The nanobody covers a patch of a SAF domain-containing protein from Actinomycetota where exposed loops meet several strands and the start of a helix. The surface mixes small hydrophobic side chains with scattered charges.

Target sequence: MGAALLYANLSGAASVIMIKHTVYRDQVISADDLAITSLAAPPGVETVPSERLGDIVGKTALTDLGAGGLLSPQAYGDPVVADGVVRVGLRLEPGRLPNSPLLPGTRIQLVPVAREGTAAPTGASVAAVTASLPQQQTDGSTLIDVTVATDAGERVAQLAAAGQLSIIRLPQAPR

Starting nanobody: EVQLVESGGGVVQPGGSLRLSCVASRIILADRIVAWYRQTPGNQRDWLATITWLWLESYADSVKGRFTVSRDNAKNTVYLQMNSLRPEDTALYYCRDRNTNYWGQGTLVTVSS

Backbone model:
């Protein structure tokens, strides 16, 4: 055993997983999001050994994973099936969402709106949480996934397809 | 070991109210999706309500409009406020983080005259 390996073992340095690119909650972790680093973690800091890399790729981020941070054992897991909620993909016309940042996990409201030449939609606004980053398309539309209560999912999808949804970004509850 | 502990159950008359608490140790509930379930003898656990990241809430039809789930992150606690209680709400009530395989003892709610 070389002196460098012995020194690392005595210092508590280990080969651990760190976050190279920010992965927002509910997003799938890819190999490109992770890096391996050598470090002696302070007491009370949990790390994930580098040999677990193959177990992590394809798992879901259970909390936001910030670039430059260490991966913790509780921050990832199997793709989540949560009772009572569904994820709905939306295609929104220009002007139907605010310019302010809509990071995944942002509190929003889906507001039914009238579209020229169509009947005004009925029903209340729908509470939702963003589930992906907005992706602006070449035609000016924006793709975004949202999480809503299961019983609202079909109605939200129908309103979006009819061009009858707008997004309001709500105050976020920091605590 | 991770534990979620339910409390606040009791005996109440029809039409009454109770608030159940779910307190966690060794995990932070603010980062978790938490759900409430209930179970009567001889039956499977029924899902009642889910809360994500503080405020997105979803409810089973049987309790919608009567039950409210909420969260106090400073106390690491999730609540289930139960109003307009009916005899059929009598059950053991459980809370669960979506990533925990633990079912605690639950808290008993009895609705009777």
């Amino acid at each position: 055993m070389g002196a460098a390996l012995l020194y690392a073992n005595l210092s508590g340095a280990a080969s651990v997983i760190m976050i190279k690119h920010t992965v927002y909650r509910d997003q799938v972790i890819s190999a490109d999001d992770l890096a391996i680093t050598s470090l002696a973690a302070p007491p009370g800091v949990e790390t994930v050994p580098s040999e677990r890399l193959g177990d992590i790729v394809g798992k879901t981020a259970l909390t936001d994973l910030g670039a430059g941070g260490l991966l913790s054992p509780q921050a990832y897991g199997d793709p989540v099936v949560a009772d009572g909620v569904v994820r709905v993909g939306l295609r929104l016309e220009p002007g139907r969402l605010p310019n302010s940042p809509l990071l995944p996990g942002t509190r929003i409201q889906l507001v039914p709106v009238a579209r020229e030449g169509t009947a005004a939609p009925t029903g209340a606004s729908v509470a939702a949480v963003t589930a992906s980053l907005p992706q602006q398309q070449t035609d000016g539309s924006t793709l975004i996934d949202v999480t809503v209560a299961t019983d609202a999912g079909e109605r939200v999808a129908q309103l979006a397809a009819a061009g009858q949804l707008s997004i309001i970004r709500l105050p976020q509850a920091p605590r | 070991e991770v534990q979620l502990v339910e409390s606040g159950g009791g005996v109440v008359q029809p039409g009454g109210s109770l608030r159940l608490s779910c307190v966690a140790s060794r995990i932070i509930l603010a980062d978790r999706i938490v759900a409430w379930y209930r179970q009567t003898p001889g039956n499977q656990r029924d899902w009642l309500a889910t809360i994500t990241w503080l405020w997105l809430e979803s409810y089973a039809d049987s309790v919608k409009g009567r039950f409210t789930v909420s969260r106090d992150n400073a106390k690491n606690t999730v609540y289930l406020q139960m109003n307009s209680l009916r005899p059929e709400d009598t059950a053991l009530y459980y809370c669960r983080d979506r990533n925990t395989n633990y079912w605690g003892q639950g808290t008993l709610v009895t609705v009777s005259s």

Every structure and every effect on binding described here is predicted by computer, not measured. Residues are numbered sequentially along each chain, without an antibody numbering scheme. Mutations are always in the nanobody, and each variant is compared with the reference, the best design so far, beginning with the starting nanobody.

## L56F+S58D

Problem: What happens when L56F+S58D puts an aromatic ring and an acid into CDR2?

Solution: The pair is predicted to diminish binding greatly, and the variant cannot be placed reliably on the target. In the reference, L56 rests against target strand residues A127, V129, T147 and V148, while S58 hydrogen-bonds to the backbone of target G84 and lies against A149. Either the added bulk or the charge could disrupt this fit.

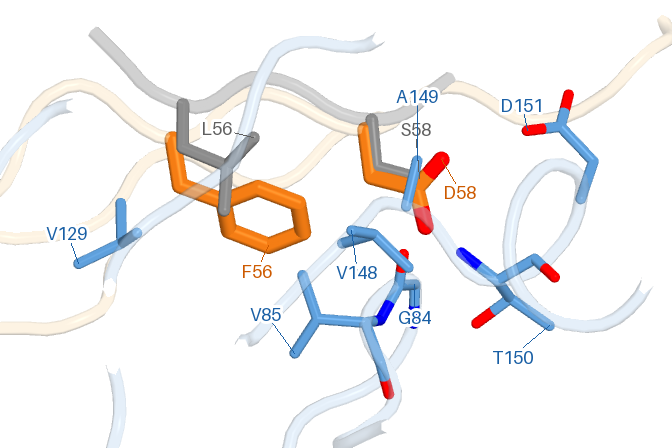
L56F+S58D laid onto the reference pose near target G84, V129 and A149, with old side chains gray, new ones orange and target residues blue. The close-ups each come from a single predicted structure, whose polar contacts are dashed; a bond that most other predictions lack is treated as absent in the text.

## W55G

Problem: How does W55G, which removes a large CDR2 side chain, affect the design?

Solution: It is predicted to diminish binding. The tryptophan covers target R107, A127 and L170, whereas glycine makes no lasting contact. The nanobody's L54 gains a backbone hydrogen bond to R107, apparently too little to replace the buried ring surface.

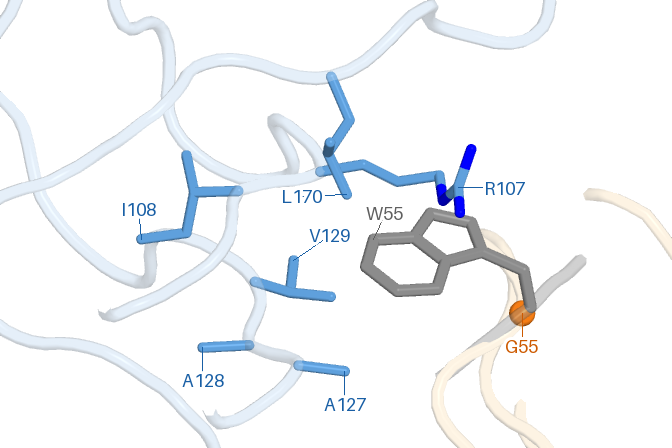
W55G beside target R107, A127 and L170.

## D31E+R32G

Problem: What does D31E+R32G do in CDR1?

Solution: Together these mutations are predicted to diminish binding. The original residues only graze the target, D31 at R25, L62 and T63, and R32 at Q74. In the variant, E31 forms a backbone hydrogen bond with target R25, G32 brushes the same arginine, and the nanobody's R98 gains a bond to the backbone of target V81. These contacts do not explain the loss.

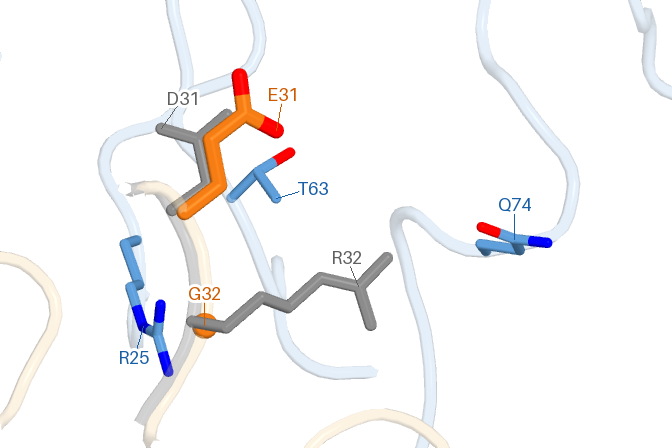
D31E+R32G with target R25, T63 and Q74.

## W55L

Problem: Can a smaller hydrophobic residue, W55L, stand in for the CDR2 tryptophan?

Solution: Leucine is predicted to diminish binding. Like glycine, it fails to keep the contacts with target R107, A127 and L170. In this reference, hydrophobicity alone seems insufficient without the reach and flat face of the ring.

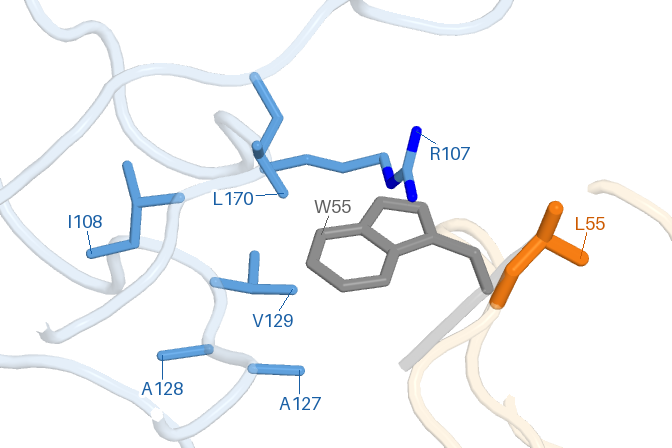
W55L near target R107, A127 and L170.

## L54V+L56D

Problem: How does CDR2 respond to L54V+L56D?

Solution: The combination is predicted to diminish binding sharply, leaving no trustworthy model of the complex. L54 has no stable target contact in the reference, but L56 sits against target A127, V129, T147 and V148. Burying a carboxylate on that largely nonpolar surface is the likelier cause, though the two mutations are not separated.

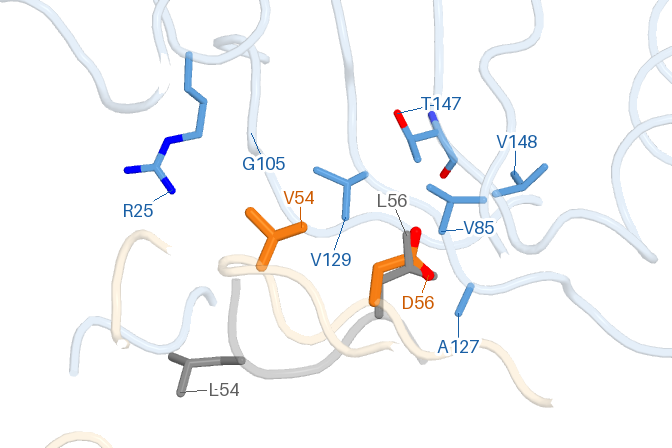
L54V+L56D laid onto the reference pose, with target G105, A127, V129, T147 and V148.

## W53F+S58G

Problem: What follows from shrinking two CDR2 side chains with W53F+S58G?

Solution: This variant is predicted to diminish binding greatly, and its position on the target becomes uncertain. In the reference, W53 leans against target R25 and D26, and S58 bonds to the G84 backbone. Phenylalanine offers less surface and glycine has no hydroxyl, so either could contribute.

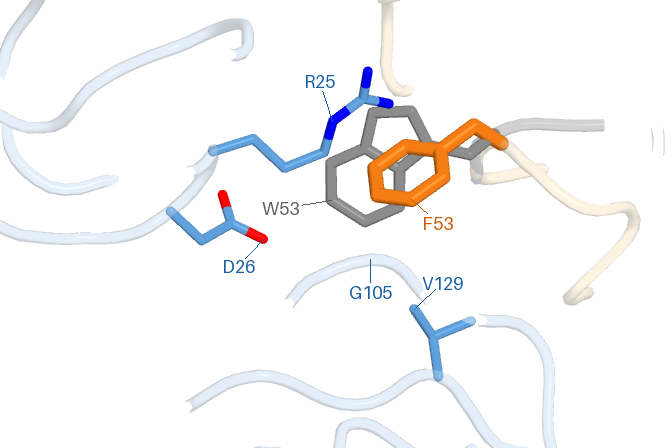
W53F laid onto the reference pose beside target R25 and D26.

## R32K+W53E

Problem: What is the effect of R32K+W53E, in CDR1 and CDR2?

Solution: The pair is predicted to boost binding and becomes the reference. Where W53 lies against target R25 and D26, E53 forms a salt bridge with R25. K32 gives up the arginine's faint contact with target Q74. Elsewhere, the nanobody's L54 gains packing and a backbone hydrogen bond with target R107, W55 reaches target P174, and N99 leaves target L62. Charge pairing and a resettled CDR2 are plausible reasons, but neither mutation is tested alone.

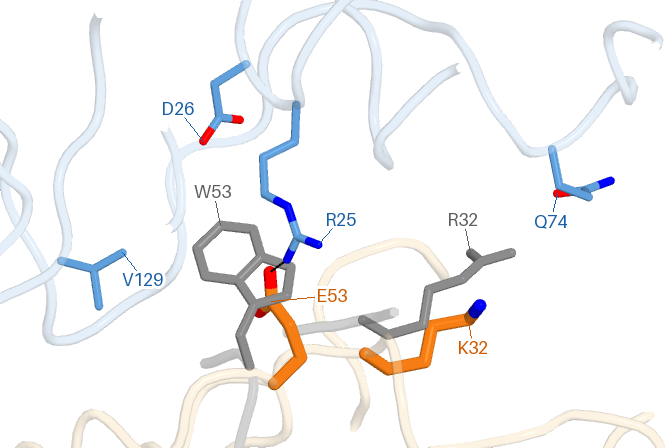
R32K+W53E with target R25, D26 and Q74.

## L56I

Problem: Does it matter where the side chain branches, as in the CDR2 mutation L56I?

Solution: Isoleucine is predicted to diminish binding. It contacts target A128 and V129 instead of leucine's partners, A127, T147 and V148. The nanobody also loses the L54 hydrogen bond to target R107 and the W55 contact with target P174. Since the two side chains are the same size, shape probably matters here.

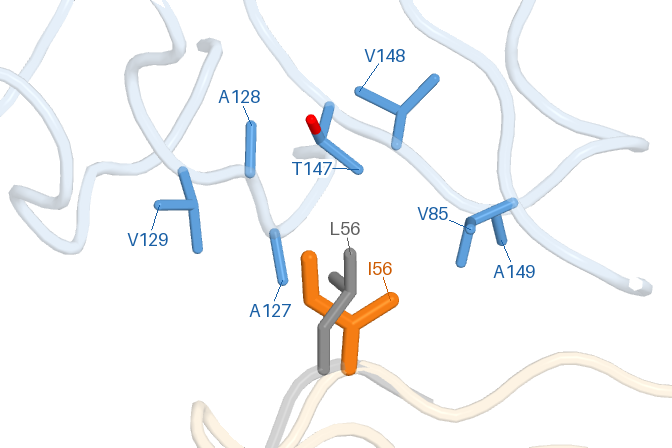
L56I among target A127, A128, V129, T147 and V148.

## A30G

Problem: What comes of removing a CDR1 methyl group with A30G?

Solution: The mutation is predicted to leave binding about the same, so the reference stays. Neither residue holds a contact with the target. The nanobody's L54 stops packing against target R107, at no evident cost.

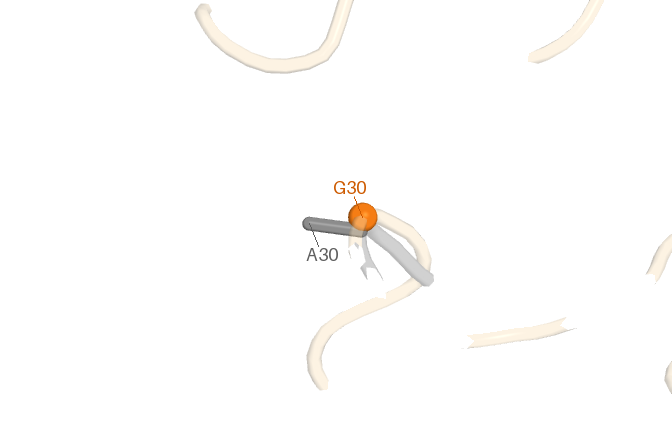
A30G, with no target residue close enough to be drawn.

## R98Q

Problem: How does R98Q, which removes a positive charge from CDR3, fare?

Solution: Glutamine is predicted to boost binding, and this variant is the new reference. R98 forms a salt bridge with target D26, bonds to the V80 backbone and contacts V80 and A82. Q98 instead lies against target A82 and D83 and bonds to the D83 backbone, while the nanobody's R96 gains a salt bridge with D83. The shorter, neutral side chain seems to fit this loop better, even at the price of the D26 pairing.

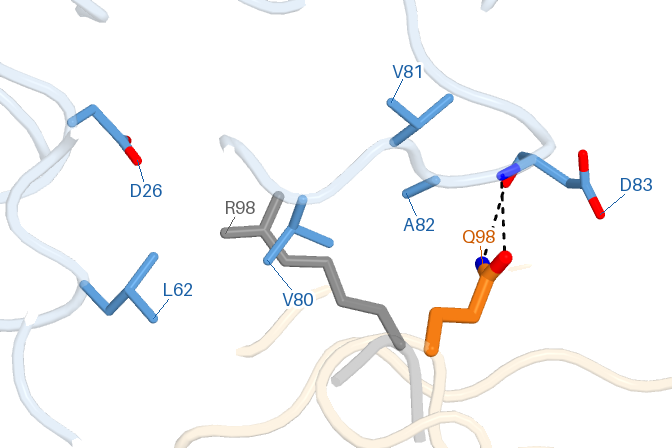
R98Q with target D26, V80, A82 and D83.

## I33L+L56V

Problem: What do two hydrophobic swaps, I33L+L56V, do in CDR1 and CDR2?

Solution: They are predicted to diminish binding substantially, and the nanobody shifts on the target. Residue 33 moves from target A82 to V85. V56 only skims target A127 and A149, giving up leucine's close fit with A127, T147 and V148. The shift also takes the nanobody's D61 away from the like-charged target D151, without rescuing the design. Valine's short, branched shape may be responsible, echoing L56I, but I33L could share the blame.

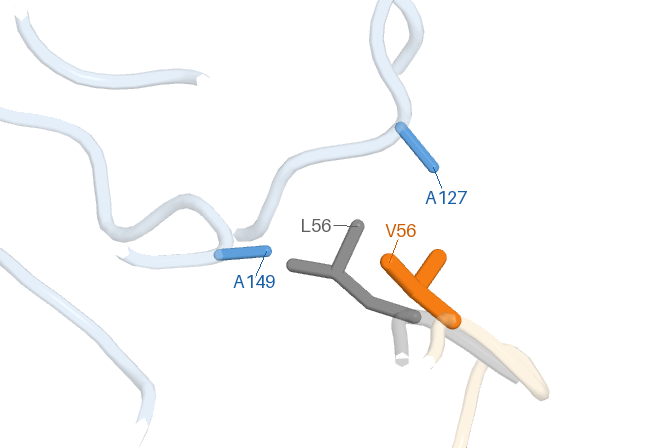
L56V beside target A127 and A149, with the old nanobody laid onto the new pose.

## R96H

Problem: What does R96H change in CDR3?

Solution: Predicted binding is essentially unchanged, and the reference is kept. Histidine loses the salt bridge to target D83 and finds no other lasting partner, and the nanobody's Q98 no longer packs against D83. The bridge seems to add little, perhaps because water competes for the charges.

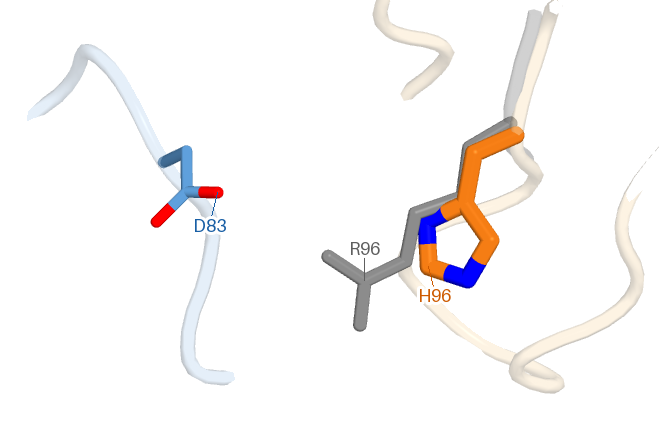
R96H near target D83.

## S58D

Problem: How does the CDR2 mutation S58D behave on its own?

Solution: It is predicted to diminish binding greatly, with no reliable placement of the nanobody. Serine fits against target G84 and A149 and bonds to the G84 backbone. Aspartate is larger, normally cannot donate a side-chain hydrogen bond, and brings negative charge toward target D151. This mutation could by itself account for the outcome of L56F+S58D, so the effect of L56F remains unknown.

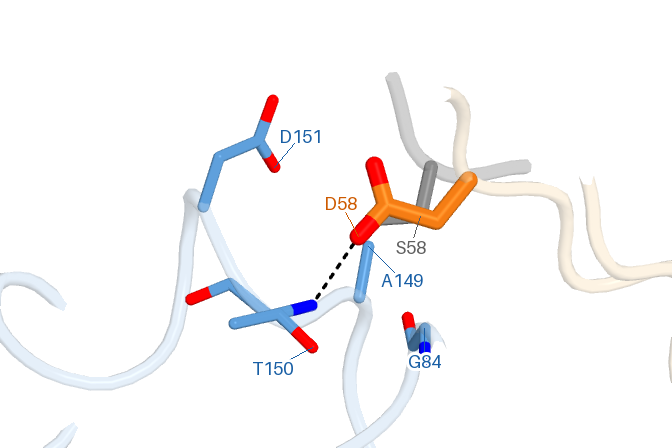
S58D with target G84, A149, T150 and D151.

## W55E

Problem: What happens when W55E puts an acid in place of the CDR2 tryptophan?

Solution: Binding is predicted to stay about level, and the mutation is not kept. In this reference, W55 rests on target loop residues A173 and P174, and glutamate makes no persistent contact. The contrast with W55G and W55L may reflect the ring's new setting: it no longer covers target R107, A127 and L170, and its present contacts appear dispensable.

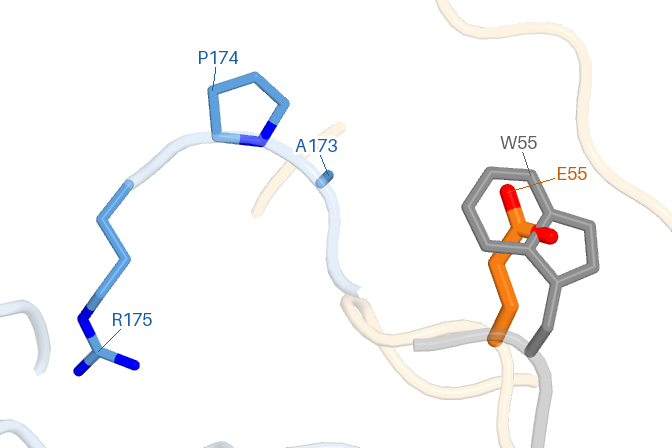
W55E near target A173, P174 and R175.

## T50N

Problem: Can one polar residue replace another in CDR2, as in T50N?

Solution: Asparagine is predicted to diminish binding sharply. T50 hydrogen-bonds to the backbone of target D83, whereas N50 only grazes D83, G84 and V85. Its amide can form hydrogen bonds, but it extends farther than threonine's hydroxyl and probably misses the geometry this one requires.

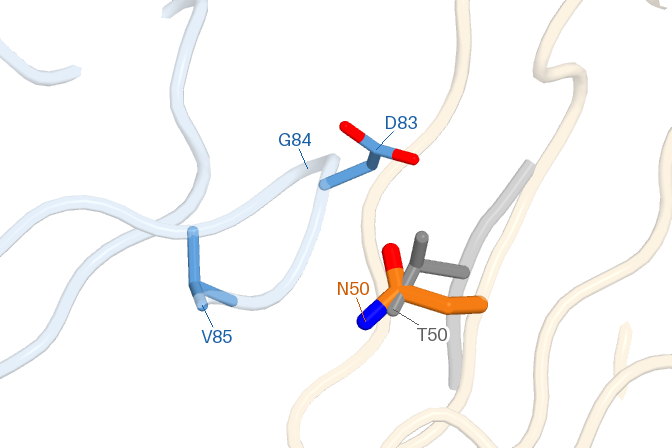
T50N beside target D83, G84 and V85.

## S58A+Q98R

Problem: What results from S58A+Q98R, which trims a CDR2 hydroxyl and restores the CDR3 arginine?

Solution: The two are predicted to diminish binding greatly. A58 still contacts target G84 and A149 but lacks the hydrogen bond. R98 trades glutamine's hold on target A82 and D83 for bonds to the V80 and V81 backbone, and the nanobody's R96 loses its salt bridge. Undoing R98Q is expected to cost something, and the size of the drop suggests that the missing hydroxyl matters too.

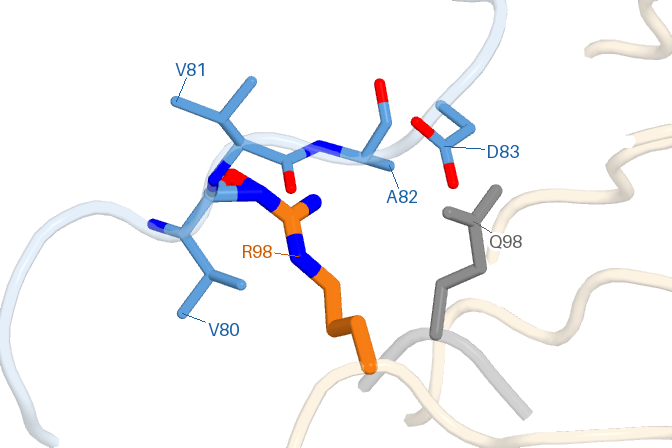
Q98R with target V80, V81, A82 and D83.

## W55Y

Problem: How does a different aromatic ring, W55Y, do in CDR2?

Solution: Tyrosine is predicted to make little difference to binding, so tryptophan stays. Both rings lie against target A173 and P174. Together with W55E, this suggests a tolerant position in the present reference.

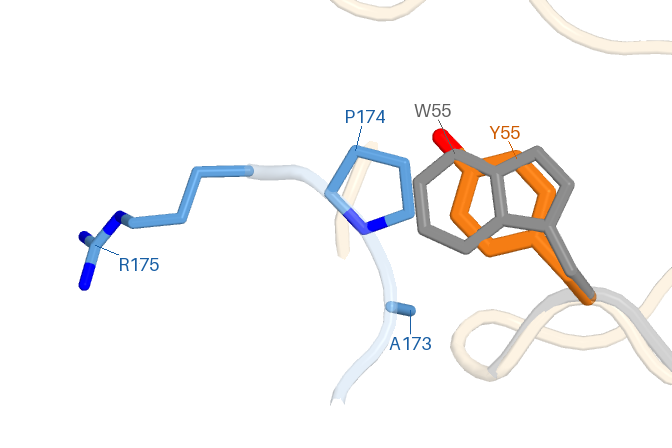
W55Y beside target A173, P174 and R175.

## R96M

Problem: What does a long, uncharged side chain, R96M, do in CDR3?

Solution: The prediction is for about the same binding, and the reference stands. As with histidine, the salt bridge to target D83 disappears, along with Q98's packing against it. This supports the inference that the benefit of R98Q does not depend on the R96 bridge.

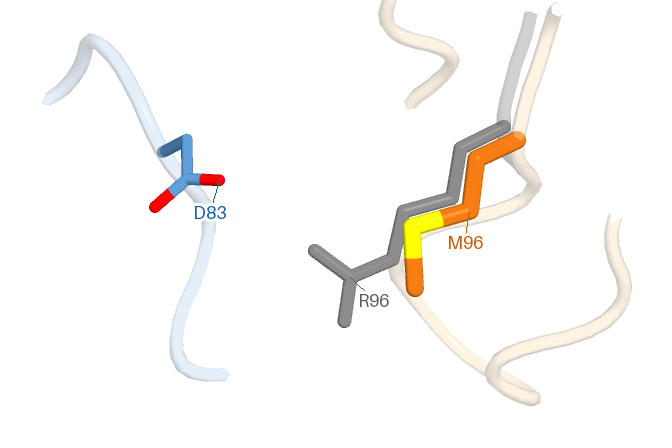
R96M near target D83.

## The resulting design

The best design carries R32K+W53E+R98Q. It is predicted to bind far better than the starting nanobody, with a confidently modelled interface.

Final nanobody: EVQLVESGGGVVQPGGSLRLSCVASRIILADKIVAWYRQTPGNQRDWLATITELWLESYADSVKGRFTVSRDNAKNTVYLQMNSLRPEDTALYYCRDQNTNYWGQGTLVTVSS

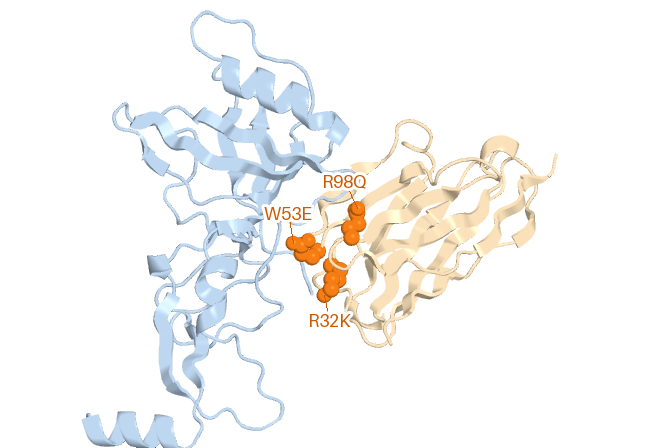
The final complex, with the target pale blue, the nanobody pale orange and the side chains that differ from the start as orange spheres.

## What this target wants

The predictions favor short polar side chains that meet the backbone of the target's A82–G84 loop: threonine at nanobody position 50, serine at 58 and glutamine at 98. Around them, the nanobody's I33 contacts target A82, W47 covers D83 and G84, and Y37 bonds to D83, while K64 pairs with D151. None of these four is tested alone.

Against the target strands at A127, T147 and V148, the predictions favor leucine at 56. They also favor E53 together with K32, although the salt bridge to target R25 is not among the final model's contacts.

The substitutions to avoid are aspartate at 58, asparagine at 50, isoleucine at 56 and a return to arginine at 98. Removing the hydroxyl at 58, or placing valine or an acid at 56, also looks risky, though these appear only in pairs. Positions 30 and 96 tolerate the changes tried. Position 55 favors tryptophan while it covers target R107, A127 and L170, but accepts tyrosine or glutamate once it faces A173 and P174.